Let's begin with the starting design, a helical minibinder of 72 residues, and its target, a LytTR family DNA-binding domain-containing protein from Pediococcus pentosaceus.

Target: MRVEIDPNIKEGEVIIRAPEFTKNITEIQELIKRQNATQKVMTFYSGSTEFYLEVGDILFFETEDRQVRAHTENQLYTTHQRLYELEENLPIEFIRISKSCIVNVNKILALTKSCRTA

Starting design: SREERLRREAKELANELERLVKEKMKTGKNPQFFEITFKAVAEYKERIRKGEPGLERMIQNLKMLISLSKAQ

Here is the predicted structure of the unmutated complex.
């Protein structure tokens, strides 16, 4: 692993260069994702109240009309960010599955046992 | 060009993931995960076809989904 410090960049980046995508690369990606998820906190709203949530606790984002809602296990929140902004800024485990929905893949895997769909 | 390479890579990964998901759906394991992953593949293929931006993120997501799908 090579680490380079560049004082001219505003946000850190991690670059993994490999001849092919392997299980070891996946394990490294998972470690990085866990670190980013536990450190990434974003602002959300419930009514007039402002909340600061770790994004790793969010199951999915969805939009109806022009309001973006964030779903956790316990509560529904709103955000002022649009889905395209969220897609660019969220950790890699959040994937856009339609024009109106971004899901946290890690939460989907954890929920498959307890979730019932119509 | 760099954009052409990224688009070609994204297309190849999306096709690979689609094949993998279709095979895994036959097993009946984790049906919600594979249903959602299949929706994501369709969304990505449409975005690639339309020439939409965000190829780098899309490639990262596709690689992650392939790895997760193989692990199921």
């Amino acid at each position: 692993m090579r680490v380079e410090i560049d004082p001219n960049i505003k946000e850190g980046e991690v670059i993994i260069r490999a001849p092919e995508f392997t299980k070891n690369i996946t394990e490294i990606q998972e470690l990085i994702k866990r670190q980013n998820a536990t450190q990434k906190v974003m602002t959300f709203y419930s009514g007039s109240t402002e909340f600061y949530l770790e994004v790793g606790d969010i199951l999915f984002f969805e939009t109806e009309d022009r309001q973006v809602r964030a779903h956790t296990e316990n509560q529904l929140y709103t955000t002022h960010q649009r889905l395209y902004e969220l897609e660019e800024n969220l950790p890699i485990e959040f994937i856009r599955i339609s024009k109106s929905c971004i899901v946290n893949v890690n939460k989907i895997l954890a929920l498959t046992k307890s979730c019932r769909t119509a | 060009s760099r954009e052409e390479r990224l688009r070609r890579e994204a297309k190849e990964l999306a096709n690979e993931l689609e094949r993998l998901v279709k095979e895994k759906m036959k097993t009946g394991k984790n049906p919600q995960f594979f249903e959602i992953t299949f929706k994501a593949v369709a969304e990505y293929k449409e975005r690639i076809r339309k020439g939409e931006p965000g190829l780098e993120r899309m490639i990262q997501n596709l690689k992650m989904l392939i790895s997760l799908s193989k692990a199921q």

Every structure here was modelled, and every statement about binding is a prediction from those models, not a measurement.

The binder sat against the target with its second and third helices. From helix 2, F33, I36 and A40 met a hydrophobic patch formed by target I97, I108 and L109, while R47 made a salt bridge with target E87. From helix 3, Q60, N61, M64 and L65 covered target I92, E93 and I95, and R57 hydrogen-bonded to the target's backbone. Each variant was made from the best design so far, which I'll call the template.

## Variant 1: L65R

L65R was predicted to bind far more weakly than the starting design. The leucine, on helix 3, had rested against target I95, and with arginine there the binder had no reliable placement. A long, charged side chain probably suited that greasy surface poorly.

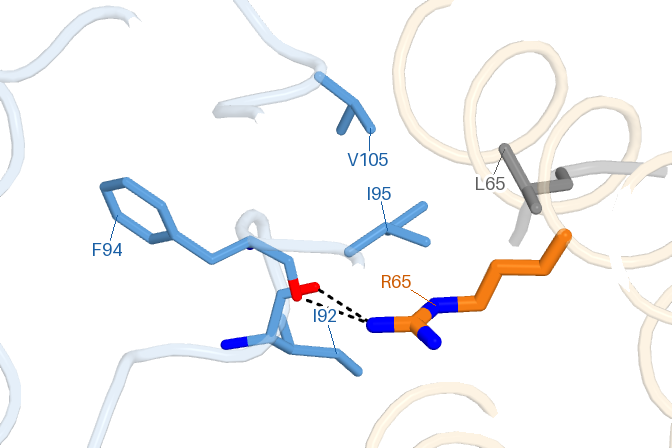
L65R is shown with the old side chain in gray, the new one in orange, and target I92, F94, I95 and V105 in blue. Dashes in these pictures mark polar contacts in a single prediction; the text follows the consensus of the predictions, so the two can differ.

## Variant 2: R47F+L68Q

The pair R47F+L68Q scored far below the template. Phenylalanine could not keep the salt bridge from helix 2 to target E87, and glutamine put a polar group where helix 3 had grazed target V105 and L109. No convincing complex emerged, and either mutation, or both, could have been responsible.

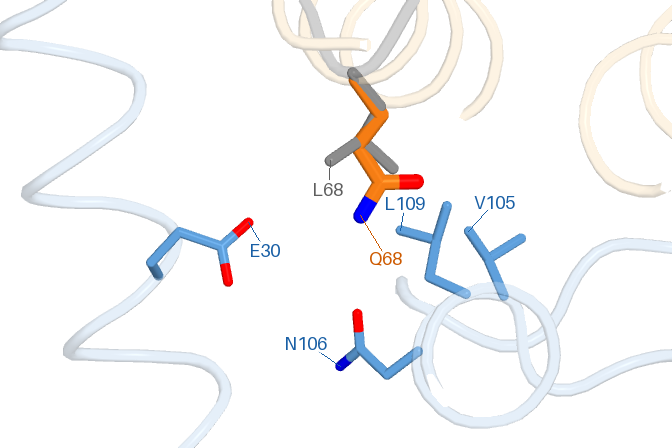
L68Q is shown near target V105, N106 and L109, with the variant laid onto the earlier design's pose.

## Variant 3: K39A

K39A was expected to leave affinity about the same. This helix 2 lysine only brushed target I97, and alanine did likewise, so its length and charge seemed to add little. The template kept lysine.

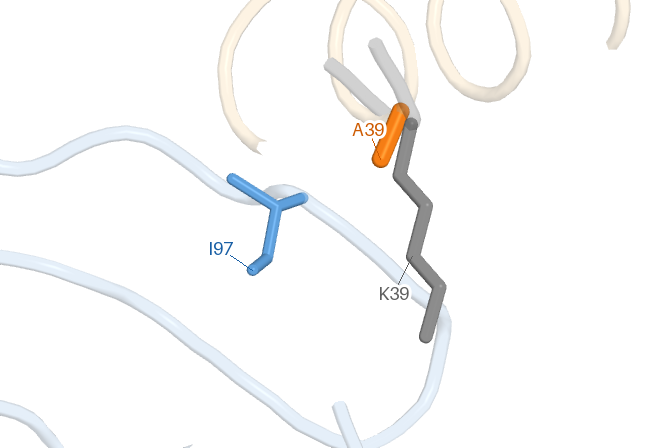
K39A is shown beside target I97.

## Variant 4: K63V

On helix 3, K63V scored about level with the template. Neither lysine nor valine made lasting contact with the target, which probably explains the indifference. The mutation was not kept.

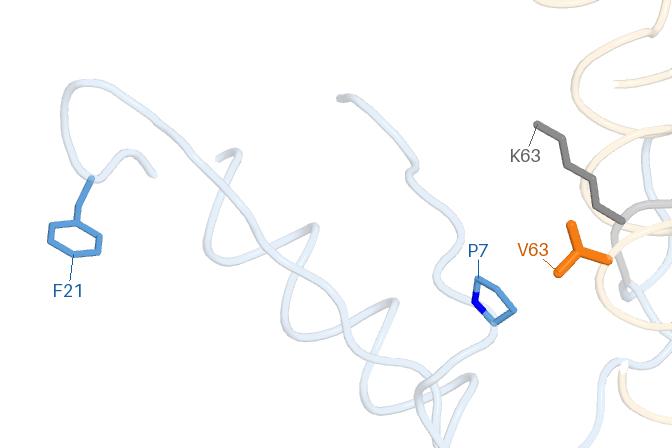
K63V is shown with target P7 and F21.

## Variant 5: I36D

I36D was expected to reduce affinity sharply. From helix 2, the isoleucine had nestled against target I97 and I108; with aspartate, the binder's position became uncertain. Aspartate offers little hydrophobic surface and is costly to pull out of water, a likely mismatch for this patch.

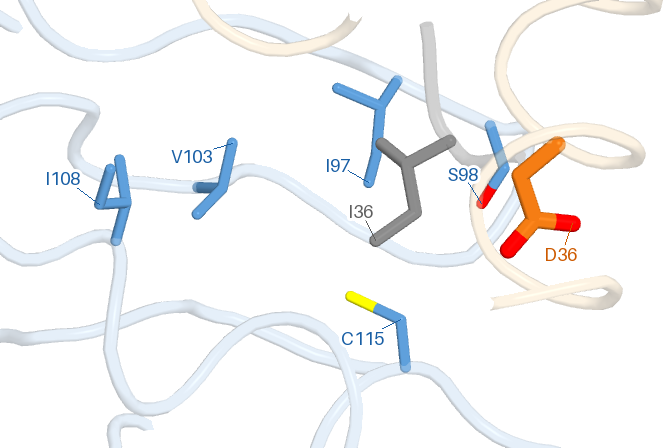
I36D is shown among target I97, V103 and I108.

## Variant 6: M64L

With M64L, the binder was predicted to bind more tightly. Methionine and leucine both lay against target I92 and E93, so the contacts alone don't explain the gain. Perhaps leucine, being less flexible, gave up less freedom on binding from helix 3. This variant became the template.

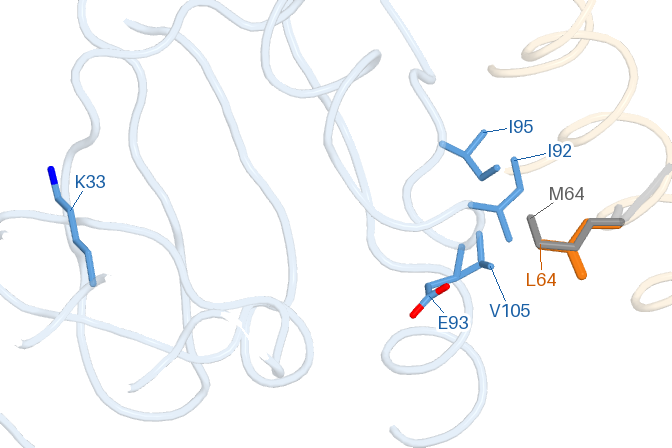
M64L is shown with target I92, E93, I95 and V105.

## Variant 7: K50F+R57N

Together, K50F+R57N were expected to hurt badly. On helix 2, K50 had been close to the like charge of target K99. On helix 3, R57 had touched target I92 and hydrogen-bonded to the backbone of target E87, L90, P91 and F94. The variant had no dependable pose. I suspect asparagine was too short to replace those bonds, but neither mutation was tried alone.

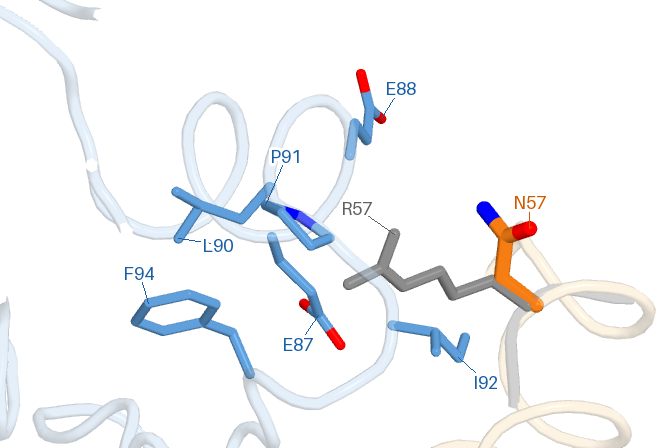
R57N is shown near target E87, L90, P91, I92 and F94, with the variant laid onto the earlier design's pose.

## Variant 8: I36R

I36R scored far below the template. There, the isoleucine had contacted target I97, V103 and I108, whereas the arginine variant could not be placed with confidence. Both a short acid and a long base had now fared badly, suggesting that this patch disfavored charge of either sign.

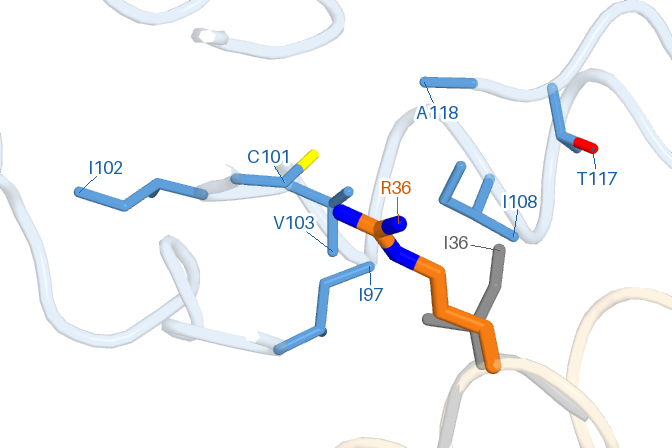
I36R is shown near target I97, V103 and I108, with the variant laid onto the earlier design's pose.

## Variant 9: K39Q+A40E

K39Q+A40E was predicted to bind much more weakly. On helix 2, A40 had fitted against target I97, which K39 only skimmed, and the variant lacked a clear binding mode. Since position 39 had tolerated alanine, the larger, charged glutamate at 40 was the likelier cause, though it was not isolated.

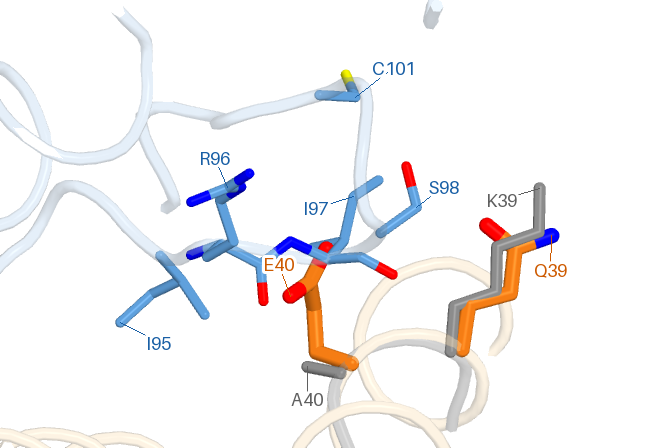
K39Q+A40E is shown near target I95, R96, I97 and S98, with the variant laid onto the earlier design's pose.

## Variant 10: Q32L

Q32L was expected to enhance affinity. The glutamine, early in helix 2, had no stable partner on the target, but leucine reached target I108. That plausibly extended the hydrophobic interface at its edge. Q32L joined M64L in the template.

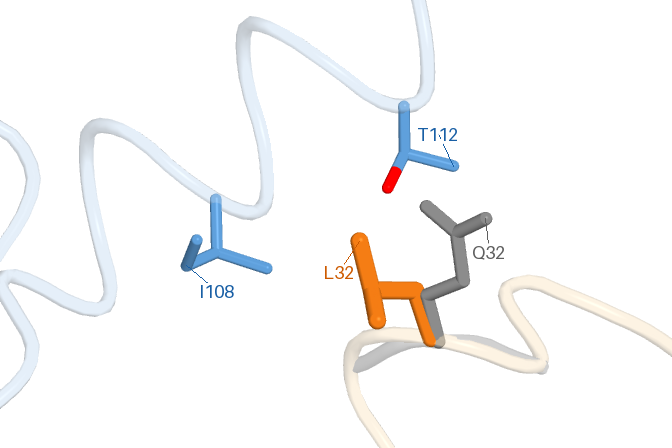
Q32L is shown with target I108 and T112, with the old binder laid onto the new pose.

## Variant 11: N30T

N30T was expected neither to help nor to hurt. The asparagine, in a binder loop, had leaned on target T112, while threonine held no steady contact. That touch was apparently dispensable, and the template stayed unchanged.

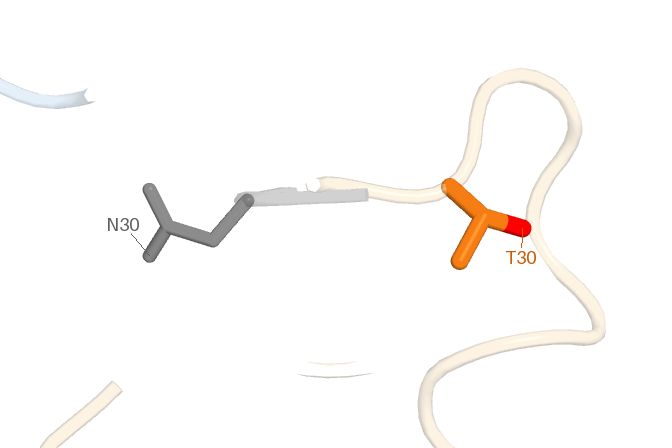
N30T is shown with the old binder laid onto the new pose and no target residue close enough to draw.

## Variant 12: I36M

I36M scored about the same as the template. Methionine kept the contacts with target I97 and V103 and traded target I108 for V105. Elsewhere, binder F33 picked up target V105, and binder R57 settled against target E87. Set beside aspartate and arginine, this suggested that hydrophobic character mattered more here than exact shape. Isoleucine stayed.

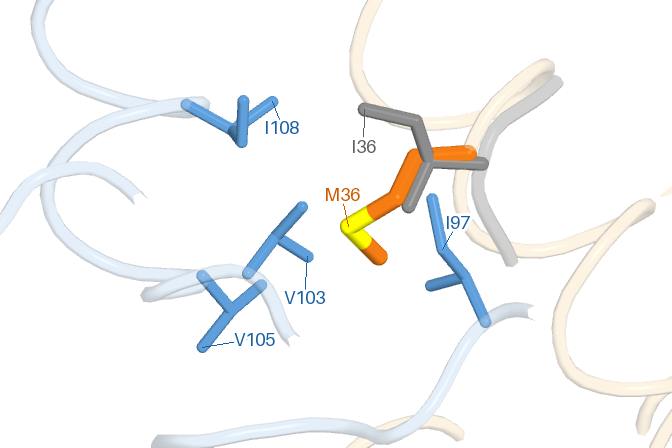
I36M is shown among target I97, V103, V105 and I108.

## Variant 13: Y44F+N61Q

Y44F+N61Q scored above the template. At position 44 on helix 2, either ring lay against target I95. On helix 3, N61 had also touched target I95; glutamine kept that contact, reached target I92, and hydrogen-bonded to the backbone of target I92 and F94.

The surroundings shifted too. Binder E43 gained contact with target R96, and binder L65 with target V105, while binder A40 lost target I97 and binder R57 lost its bond to target F94. Glutamine's extra reach is a tempting explanation, but the credit belongs to the pair, and both mutations entered the template.

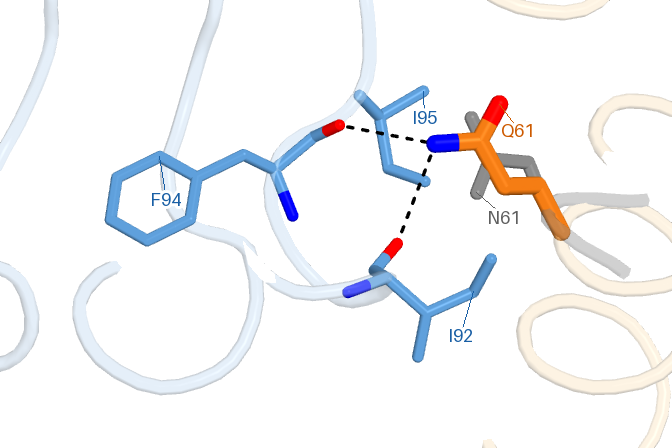
N61Q is shown with target I92, F94 and I95.

## Variant 14: Q61F

Q61F was expected to reduce affinity greatly. A phenyl ring could not supply glutamine's hydrogen bonds to the backbone of target I92 and F94, and no trustworthy pose was found. Despite the hydrophobic neighbors, this site seemed to suit a slimmer, polar side chain.

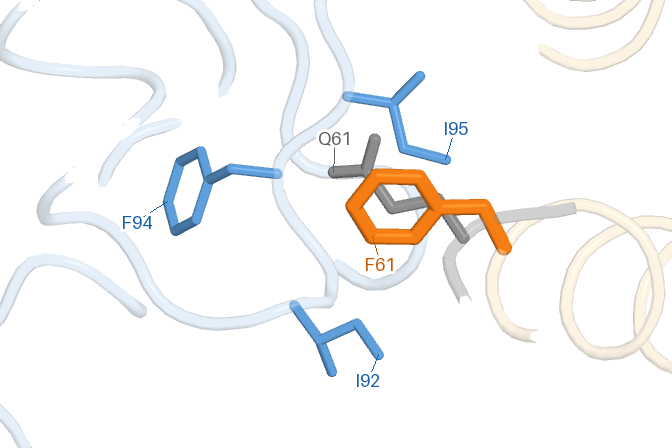
Q61F is shown with target I92, F94 and I95.

## Variant 15: E43D

E43D was predicted to bind about as tightly as the template. The shorter acid on helix 2 still touched target R96, I97 and S98 and kept the salt bridge to R96, which binder R47 now contacted too. The chemistry was largely preserved, and glutamate was retained.

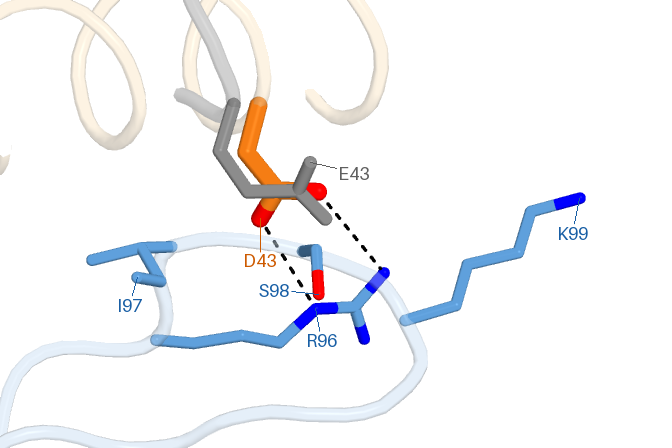
E43D is shown with target R96, I97, S98 and K99.

## Variant 16: K39L

K39L scored on a par with the template and was not adopted. By now the lysine rested on target I97, as did leucine. Lysine's hydrocarbon stem may already have supplied what that contact could offer.

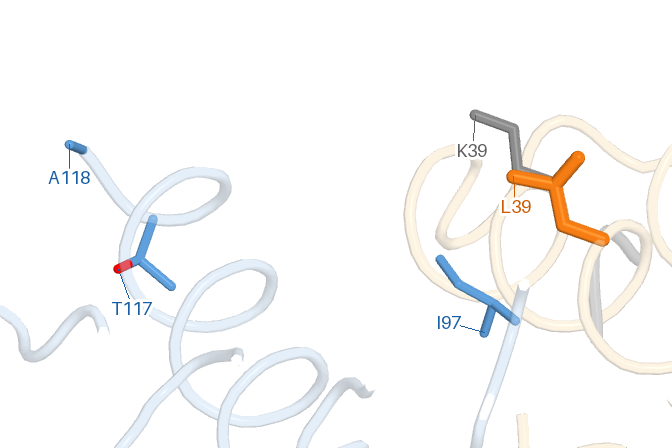
K39L is shown with target I97, T117 and A118.

## Variant 17: E35Q

E35Q left predicted affinity essentially unchanged. Neither side chain at this helix 2 position engaged the target consistently, so removing the charge presumably disturbed little. The template kept glutamate.

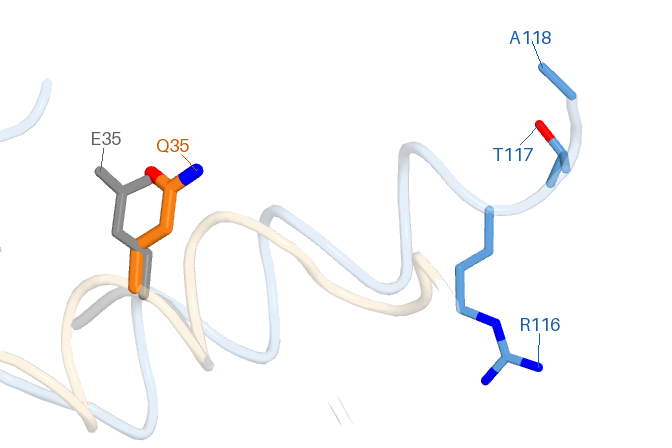
E35Q is shown with target R116, T117 and A118.

## Variant 18: E43S

E43S scored roughly even with the template. Serine gave up the salt bridge to target R96 and the contact with target S98, but hydrogen-bonded to the backbone of R96 and still touched target I97. Binder R47 also no longer sat close to the like charge of target R96. These changes may have offset one another, and the mutation was not kept.

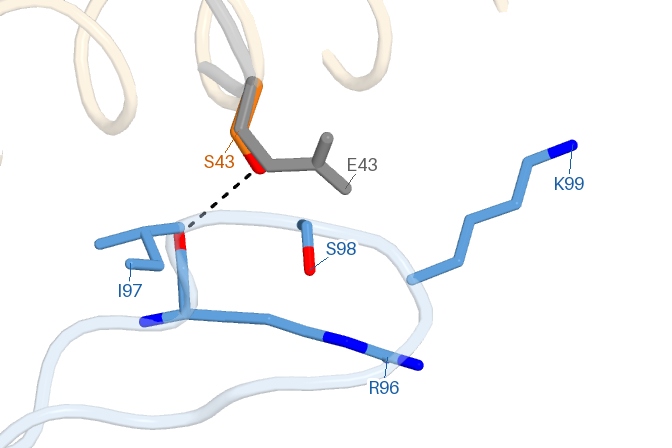
E43S is shown with target R96, I97, S98 and K99.

## What the predictions favored

The best design carried Q32L+Y44F+N61Q+M64L. It was predicted to bind far more tightly than the start, with a confidently modelled interface.

Final design: SREERLRREAKELANELERLVKEKMKTGKNPLFFEITFKAVAEFKERIRKGEPGLERMIQQLKLLISLSKAQ

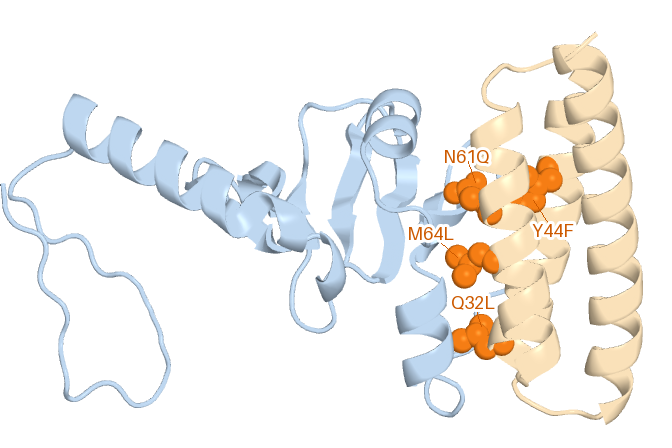
The final complex is shown with the target in pale blue, the binder in pale orange, and side chains that differ from the start as orange spheres.

So what did this target want? The predictions favored a broad hydrophobic face. On binder helix 2, L32, F33, I36 and F44 covered target I108, L109, I97, V103 and I95. On helix 3, leucines at 64, 65 and 68 covered target I92, I95, V105 and L109. They also favored long hydrogen-bond donors, binder R57 and Q61, reaching the backbone around target I92. Binder R47 kept its salt bridge to target E87, although neither arginine was tested alone.

Binder positions 30, 35, 39, 43 and 63 tolerated the single mutations tried, without predicted gain. What the predictions argued against was charge at 36, arginine at 65, probably glutamate at 40, and a bulky ring in place of the amide at 61.